The target is thioredoxin from Bacteroidales.

Target sequence: MVAADASAPLGKGLVKNGLPVIVDFSAEWCPPCRKLKPIFTELKGVYAGKVDFVTVNVDSMPELSQDFRVESIPALIYLNAEGEEIYRSVGFQTGEQIKSDISKYFSK

Starting antibody Fv, numbered sequentially along each chain (H: marks heavy-chain residues, L: light-chain residues, and target residues have no prefix): VH: QVQLVQSGAEVKKPGASVKVSCKASGYTSTYSSIHWVRQAPGQGLEWMGETFPGYDYTTYNEKFKGKATMTRDTSTSTAYMELSSLRSEDTAVYYCTIDLGKPPGLDYWGQGTLVTVSS VL: DIVMTQTPLSLSVTPGQPASISCRSSQSLVDSDGNTYLEWYLQKPGQSPKLLIYKVSNRASGVPDRFSGSGSGTGFTLKISRVEAEDVGVYYCFQDGYIPSTFGGGTKLEIK

This is the structural model for those sequences.
């Protein structure tokens, strides 16, 4: 018997060009989200071609936030190149913490 | 109506430490943040750091890393700022203030706590 | 660190006349969503600071409509259309979008 079809990973549509992705779930009314945004923008430049960085506004994309079961923001969700979630953090993170998590969870 | 009430004035000798409290009443949300602001005598306002009460994390002005430690107790709605190894230049009024997130801005301020460091 | 530079350092204004205070940031305060977390505060003598303006141009609750804010990018202005005696104090601009959050040096307003 052939194996049953598996559903595509939840984050498949967020993966471009075969790169792992960090998804930032955020909102305008969230003070730590505001402070994370410049950090995220800087890291997007540092990891160009190696890791993609995507911001999702939970007010404009509530279904995506619900699908990932994001209950608190900011939330950073780490997707491998197949779109599978391999790690998440909730709450404010420094650029150094994010770089450390990239090294730990994304093989170079 | 949100109110922030700070602990009273302190006189300390160089080398001591001090812990200033800031009790919030009225309303506090998971996404509000508490800032600490210093004002030395005759000087302007200086941002020291921000604590995110819903997440156990603080961002510091680099100038105050190692000098200031900001903590909170969510069960009592109280934020704390401890200053260590006090020097005369730490003499200032220290304010706590809160950003509720909607709308943004530091709309509620404590009355300030004067910390005087003298020998 | 983003340096916030206010001009003038002080001004004396005849009651009923307008006043204008400038604030310039060392880099653009516009974030990737197009928001600018630039605020204005008044500290009256012997008091804690009070929020006047948030997000460049929005008056905080209870702030008289004679106060207005404007600007974009790196240049911002607080205007008082008709200065009153109660407006005496030190005005600060403040950016709260980038760590560390930074105050301007202050502008002292006096009545002449």

Every structure here is a model, and every gain, loss or lack of change in binding is estimated by computation, not measured.

The first mutant has leucine in place of H:Phe52, in CDR-H2, and computed binding goes down sharply. The phenylalanine lies against both Pro32 and Phe92, whereas leucine reaches only Pro32. The smaller side chain probably cannot bridge these two nonpolar surfaces.

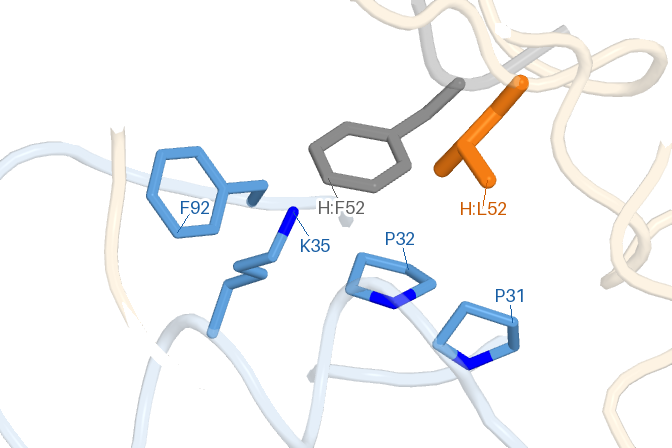
Leucine (orange) replaces H:Phe52 (gray) near target residues Pro32 and Phe92 (blue). Only one of the repeated predictions is pictured each time, with dashes for its possible hydrogen bonds; a bond that most other predictions lack is treated as absent in the text.

Asparagine in place of L:Asp96, in CDR-L3, is expected to enhance affinity. A salt bridge to the helical residue Lys35 becomes a hydrogen bond, and H:Tyr55 loses its packing against Ser72 and Ile73, so the contacts alone do not explain the gain. Lys35 already pairs with H:Glu50, and a neutral amide may cost less to bury than a second carboxylate. This mutant becomes the best design so far.

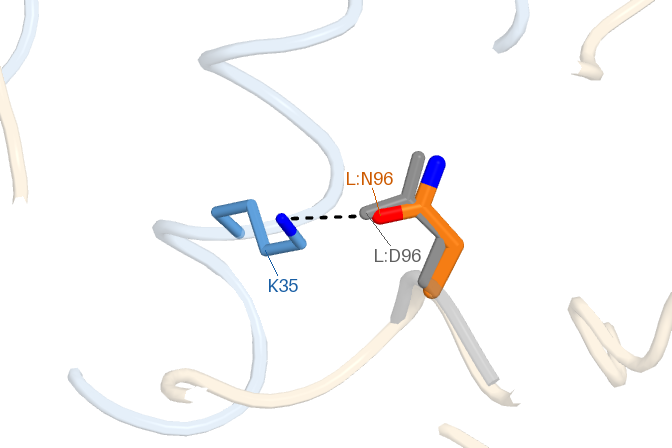
Asparagine replaces L:Asp96 beside Lys35.

The next mutant combines isoleucine in place of H:Thr30, glutamate in place of H:Asp99, arginine in place of H:Lys102 and tryptophan in place of L:Tyr37. It is predicted to bind more tightly. In CDR-H3, the longer glutamate keeps the salt bridge to Arg34 and also reaches Pro31, while arginine takes over the contact with Trp29. The CDR-L1 tryptophan lies against Arg34, as tyrosine did, and the CDR-H1 isoleucine grazes Ser72. H:Tyr31 and H:Tyr55 also gain contacts along the loop from Ser72 to Pro74. Fuller packing may explain the improvement, though no single substitution can be credited. All four carry forward.

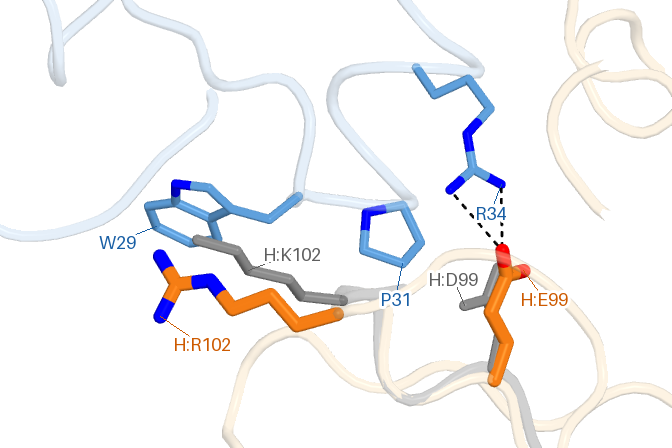
Glutamate at H:99 and arginine at H:102 are shown with Trp29, Pro31 and Arg34.

With serine in place of H:Tyr31, tyrosine in place of H:Phe52, phenylalanine in place of H:Glu99 and arginine in place of L:Gly97, computed binding falls far below that of the best design so far. The complex cannot be modelled reliably, so the new contacts are unknown. Serine gives up the ring that touched Trp29, Ser72 and Ile73, and phenylalanine cannot form a salt bridge with Arg34. The arginine also adds positive charge near Arg34 and Lys35.

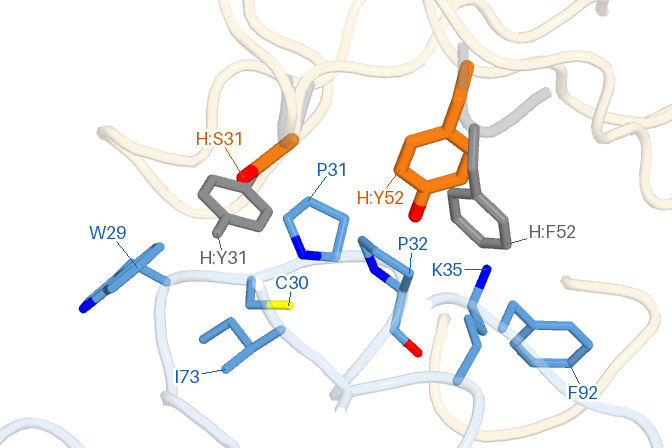
Serine at H:31 and tyrosine at H:52 are overlaid on the earlier pose, near Trp29, Pro32, Ile73 and Phe92.

Tyrosine in place of L:Asn96 is expected to hurt badly. No dependable binding geometry emerges, but the space where asparagine hydrogen-bonds to Lys35 may be too small for an aromatic ring.

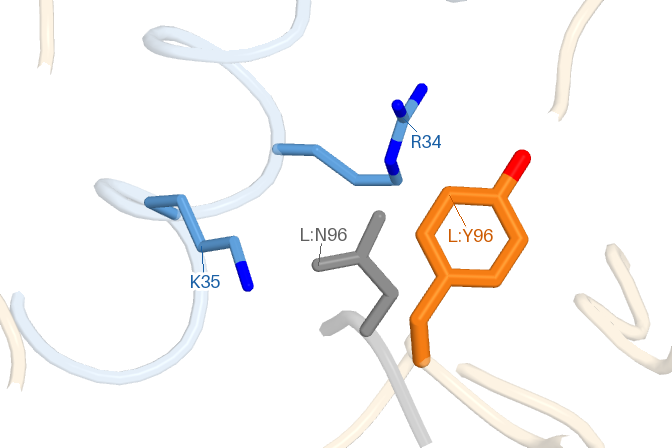
Tyrosine replaces L:Asn96 near Arg34 and Lys35.

Arginine in place of L:Trp37 is predicted to bind much more weakly. It still touches Arg34 and gains a hydrogen bond to the Glu28 backbone, but it puts a positive charge close to both Arg34 and Lys37. Repulsion probably outweighs that bond and a new salt bridge from L:Asp31 to Lys37. Farther away, H:Phe52 loses Phe92, and H:Tyr55 no longer rests against Ile73 and Pro74.

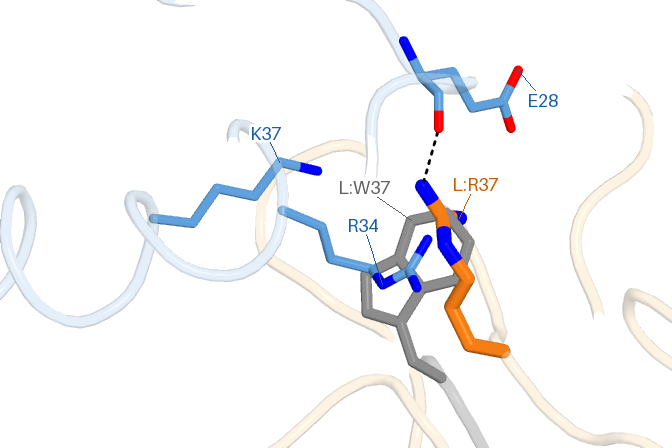
Arginine replaces L:Trp37 among Glu28, Arg34 and Lys37.

Another mutant has glutamate in place of H:Ile30, serine in place of H:Thr59, arginine in place of H:Gly101 and histidine in place of L:Asn35. Computed binding goes down steeply. The CDR-L1 histidine keeps the hydrogen bond to Glu28 and adds packing there, and the CDR-H3 arginine settles against Trp29. However, glutamate finds no stable partner, and the CDR-H2 serine loses threonine's contact with Phe92. H:Tyr31, H:Phe52 and H:Tyr55 each shed a contact too, suggesting a poorer fit for the heavy-chain rings.

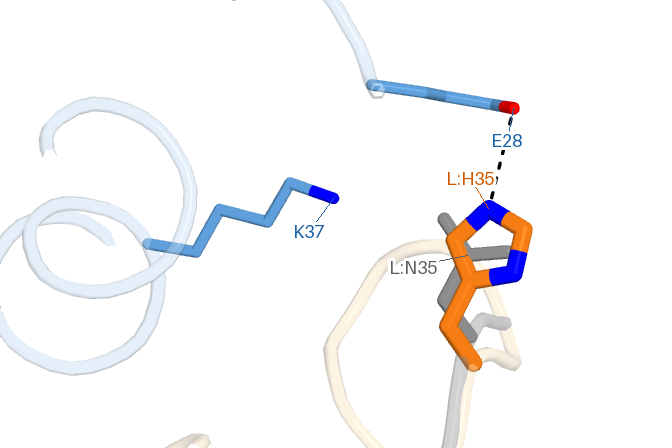
Histidine replaces L:Asn35 near Glu28 and Lys37.

Isoleucine in place of H:Pro53, phenylalanine in place of H:Tyr57 and leucine in place of L:Gly97 are together expected to help. Glycine only skimmed the target helix, whereas the CDR-L3 leucine nestles against Arg34 and Pro38. In CDR-H2, phenylalanine keeps the contact with Phe92 without a hydroxyl, and position 53 stays out of steady contact. The added nonpolar packing is a plausible but untested source of the gain, which comes despite the loss of a hydrogen bond from L:Ser32 to Thr41. This is now the best design so far.

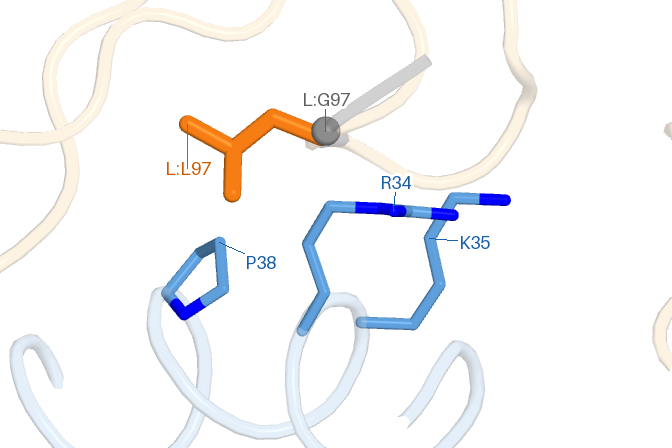
Leucine replaces L:Gly97 beside Arg34, Lys35 and Pro38.

Tryptophan in place of H:Glu50, valine in place of H:Phe57 and glutamate in place of L:Leu97 are expected to reduce affinity greatly. The model leaves the antibody's placement uncertain. The substitutions remove the CDR-H2 charge that paired with Lys35, a ring beside Phe92 and the nonpolar side chain against Pro38, and any of these could matter.

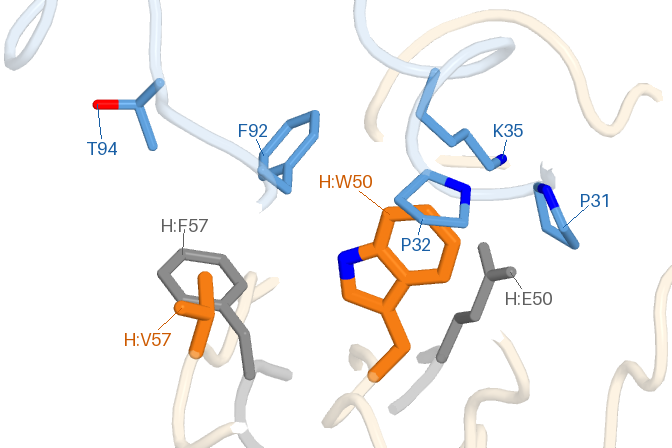
Tryptophan at H:50 and valine at H:57 are shown with Pro32, Lys35 and Phe92.

A mutant with threonine in place of H:Ser33, tryptophan in place of H:Phe52, phenylalanine in place of H:Tyr55 and asparagine in place of L:Asp33 is predicted to bind far more weakly. Tryptophan keeps the same partners, and the CDR-H1 threonine only brushes Pro31 and Pro32. The clearer losses are polar. Without its hydroxyl, the ring at H:55 still lies along Ile73, Val90 and Gly91 but no longer hydrogen-bonds to the Ile73 backbone. The CDR-L1 asparagine gives up a salt bridge to Lys37.

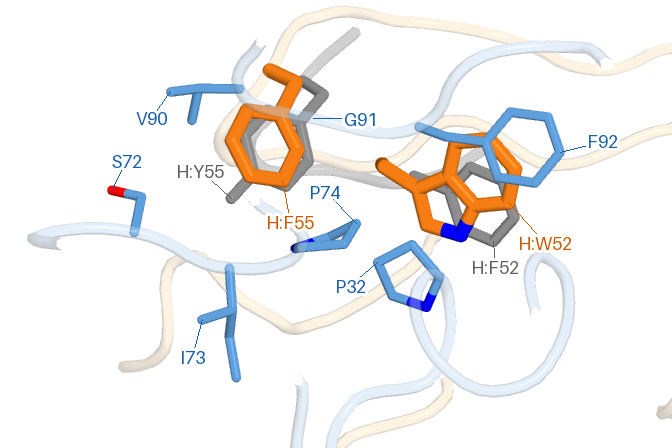
Phenylalanine at H:55 and tryptophan at H:52 are shown with Pro32, Ile73, Val90 and Phe92.

For isoleucine in place of H:Phe52, threonine in place of L:Ser32 and aspartate in place of L:Trp37, computed binding goes down a long way, and the modelled complex is too uncertain to read. Isoleucine may fall short of Phe92, as leucine did. Aspartate could attract Arg34, but it removes a broad ring and brings negative charge near Glu28. The serine had only marginal contact with Lys37 and Thr41.

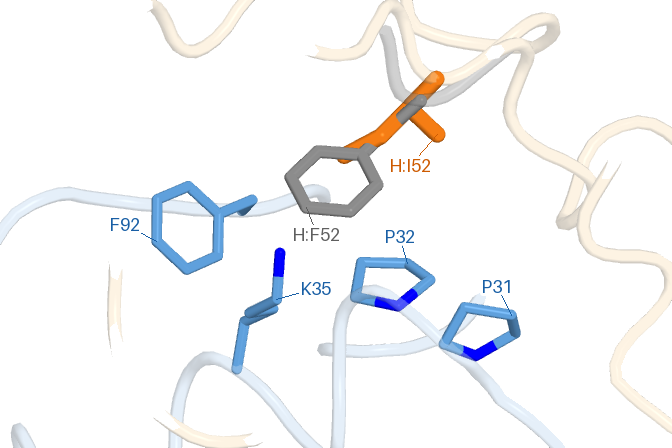
Isoleucine replaces H:Phe52 near Pro32, Lys35 and Phe92.

Proline in place of H:Glu50, methionine in place of H:Tyr55 and glutamate in place of H:Arg102 are expected to hurt considerably. The salt bridge from H:50 to Lys35 disappears. Methionine finds nonpolar contacts with Pro32, Pro74 and Phe92 but cannot supply the hydrogen bond to Ile73, and glutamate retains little contact with Trp29. L:Asp33 also ends up near the like-charged Glu28.

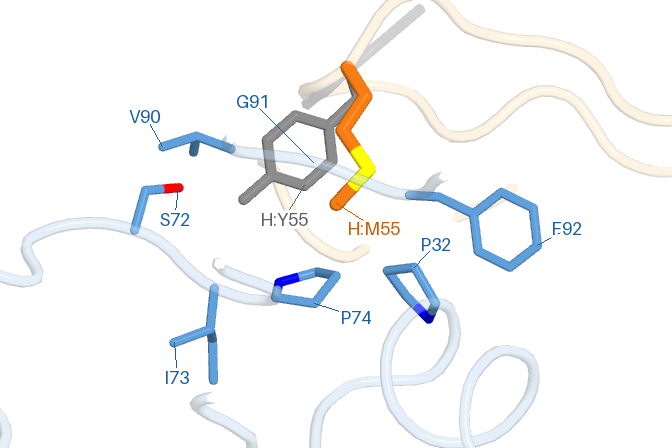
Methionine replaces H:Tyr55 among Pro32, Ile73, Pro74 and Phe92.

Next come arginine in place of H:Gly101, aspartate in place of L:Asn35, asparagine in place of L:Lys55 and glutamate in place of L:Ile99. This mutant is predicted to bind much more weakly. The light chain loses its hold on Glu28 at positions 35 and 55, including the CDR-L2 salt bridge. The antibody shifts, with the new arginine hydrogen-bonding to the Glu28 backbone and H:Arg102 pairing with its side chain. The CDR-L3 glutamate trades packing against Lys35 and Phe92 for a salt bridge to Lys35. These new bonds apparently do not compensate, perhaps because H:Tyr31 also separates from Ser72 and Ile73.

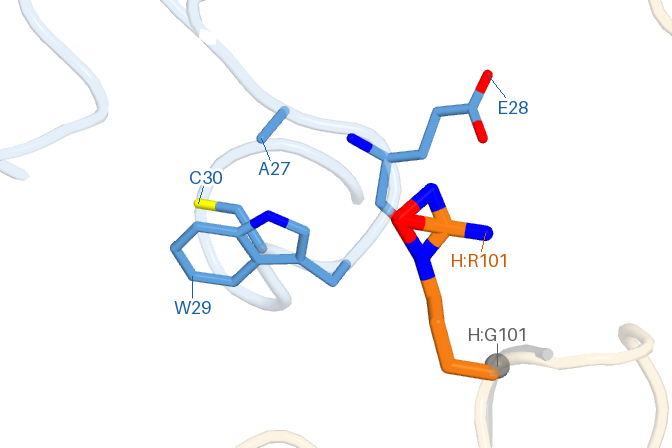
Arginine replaces H:Gly101 near Glu28 and Trp29, with the earlier antibody overlaid on the new pose.

Tyrosine in place of H:Phe52, tyrosine in place of L:Asp31 and histidine in place of L:Asn96 are expected to reduce affinity severely. No trustworthy model of the complex results. All three add bulk, which might crowd Phe92, Lys37 or Lys35, and histidine may not preserve asparagine's hydrogen bonds to Lys35 and, through the backbone, Arg34.

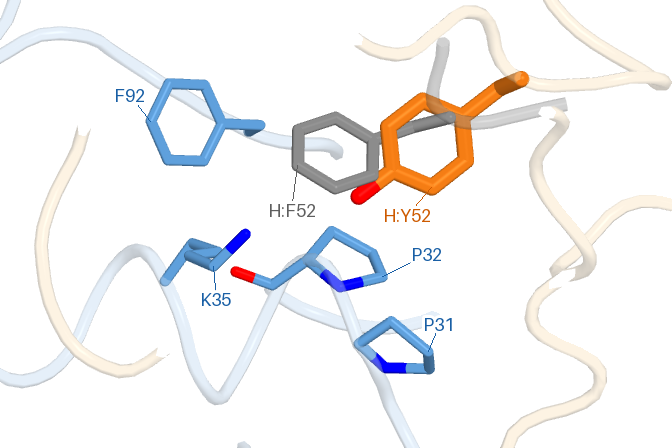
Tyrosine at H:52 is overlaid on the earlier pose beside Pro32, Lys35 and Phe92.

With asparagine in place of H:Tyr31, leucine in place of H:Phe52 and arginine in place of H:Tyr55, computed binding again goes down sharply. Asparagine keeps only Trp29, and leucine only Pro32. Arginine hydrogen-bonds to Ser72 and touches Val90, but both tyrosine bonds to the Ile73 backbone are gone, as is the salt bridge from L:Lys55 to Glu28. Leucine alone was very costly earlier, so the tyrosines' share of the loss is unclear.

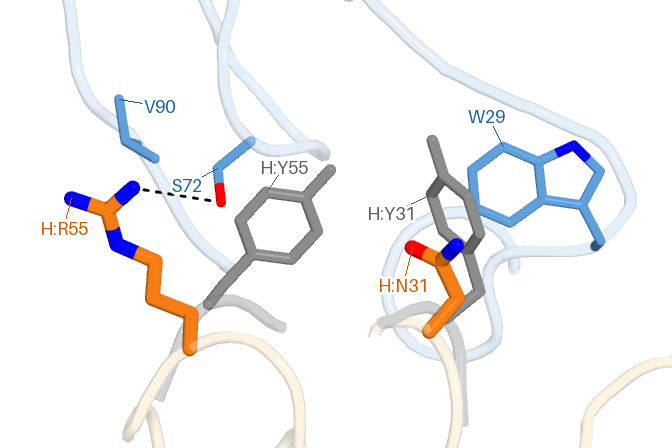
Arginine at H:55 and asparagine at H:31 are shown with Trp29, Ser72 and Val90, with the earlier antibody overlaid on the new pose.

Leucine in place of H:Tyr31, arginine in place of L:Trp37, asparagine in place of L:Lys55 and arginine in place of L:Asn96 are expected to hurt greatly. The binding mode is unresolved. Leucine has no hydroxyl for Ile73, asparagine has no charge for Glu28, and both arginines would probably face the positive patch around Arg34 and Lys35.

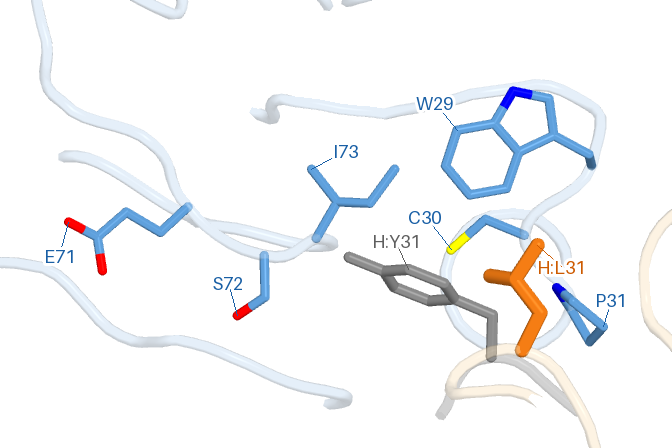
Leucine at H:31 is overlaid on the earlier pose near Trp29, Cys30, Ser72 and Ile73.

The best design overall carries H:Ile30, H:Ile53, H:Phe57, H:Glu99, H:Arg102, L:Trp37, L:Asn96 and L:Leu97. It is predicted to bind far more tightly than the starting antibody, with a confidently modelled interface.

Final sequence: VH: QVQLVQSGAEVKKPGASVKVSCKASGYTSIYSSIHWVRQAPGQGLEWMGETFIGYDFTTYNEKFKGKATMTRDTSTSTAYMELSSLRSEDTAVYYCTIELGRPPGLDYWGQGTLVTVSS VL: DIVMTQTPLSLSVTPGQPASISCRSSQSLVDSDGNTWLEWYLQKPGQSPKLLIYKVSNRASGVPDRFSGSGSGTGFTLKISRVEAEDVGVYYCFQNLYIPSTFGGGTKLEIK

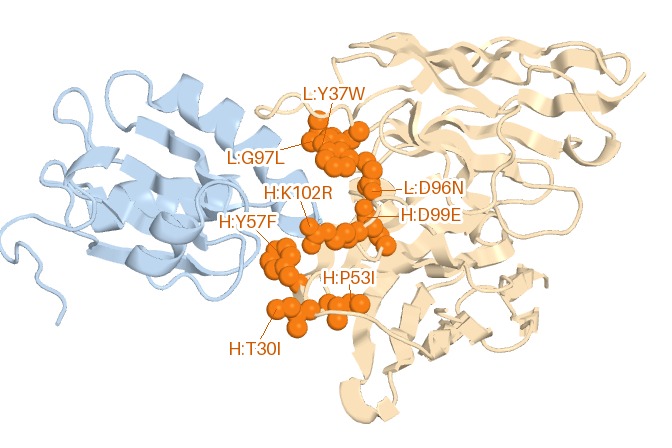
The final complex shows the target in pale blue, the antibody in pale orange and the substituted side chains as orange spheres.

The predictions favor aromatic rings over the target's nonpolar surface from Trp29 and Pro32 to Ile73 and Phe92. Phenylalanine at H:52 has the most direct support, and Phe92 is also covered by H:Phe57, H:Thr59 and L:Ile99. Tyrosines at H:31 and H:55 combine packing with hydrogen bonds to the Ile73 backbone, while H:Arg102 lies against Trp29. Every mutant lacking either tyrosine has much weaker computed binding, though each has other substitutions too.

Along the basic helix, the predictions favor acids at H:99, H:50 and L:33 for Arg34, Lys35 and Lys37 respectively, with L:Lys55 opposite Glu28. Around these salt bridges they favor neutral side chains: a compact amide at L:96, a broad ring at L:37 and leucine at L:97. The clearest things to avoid are leucine at H:52, a bulky ring at L:96 and positive charge at L:37, each of which is enough on its own to cause a large predicted loss of affinity.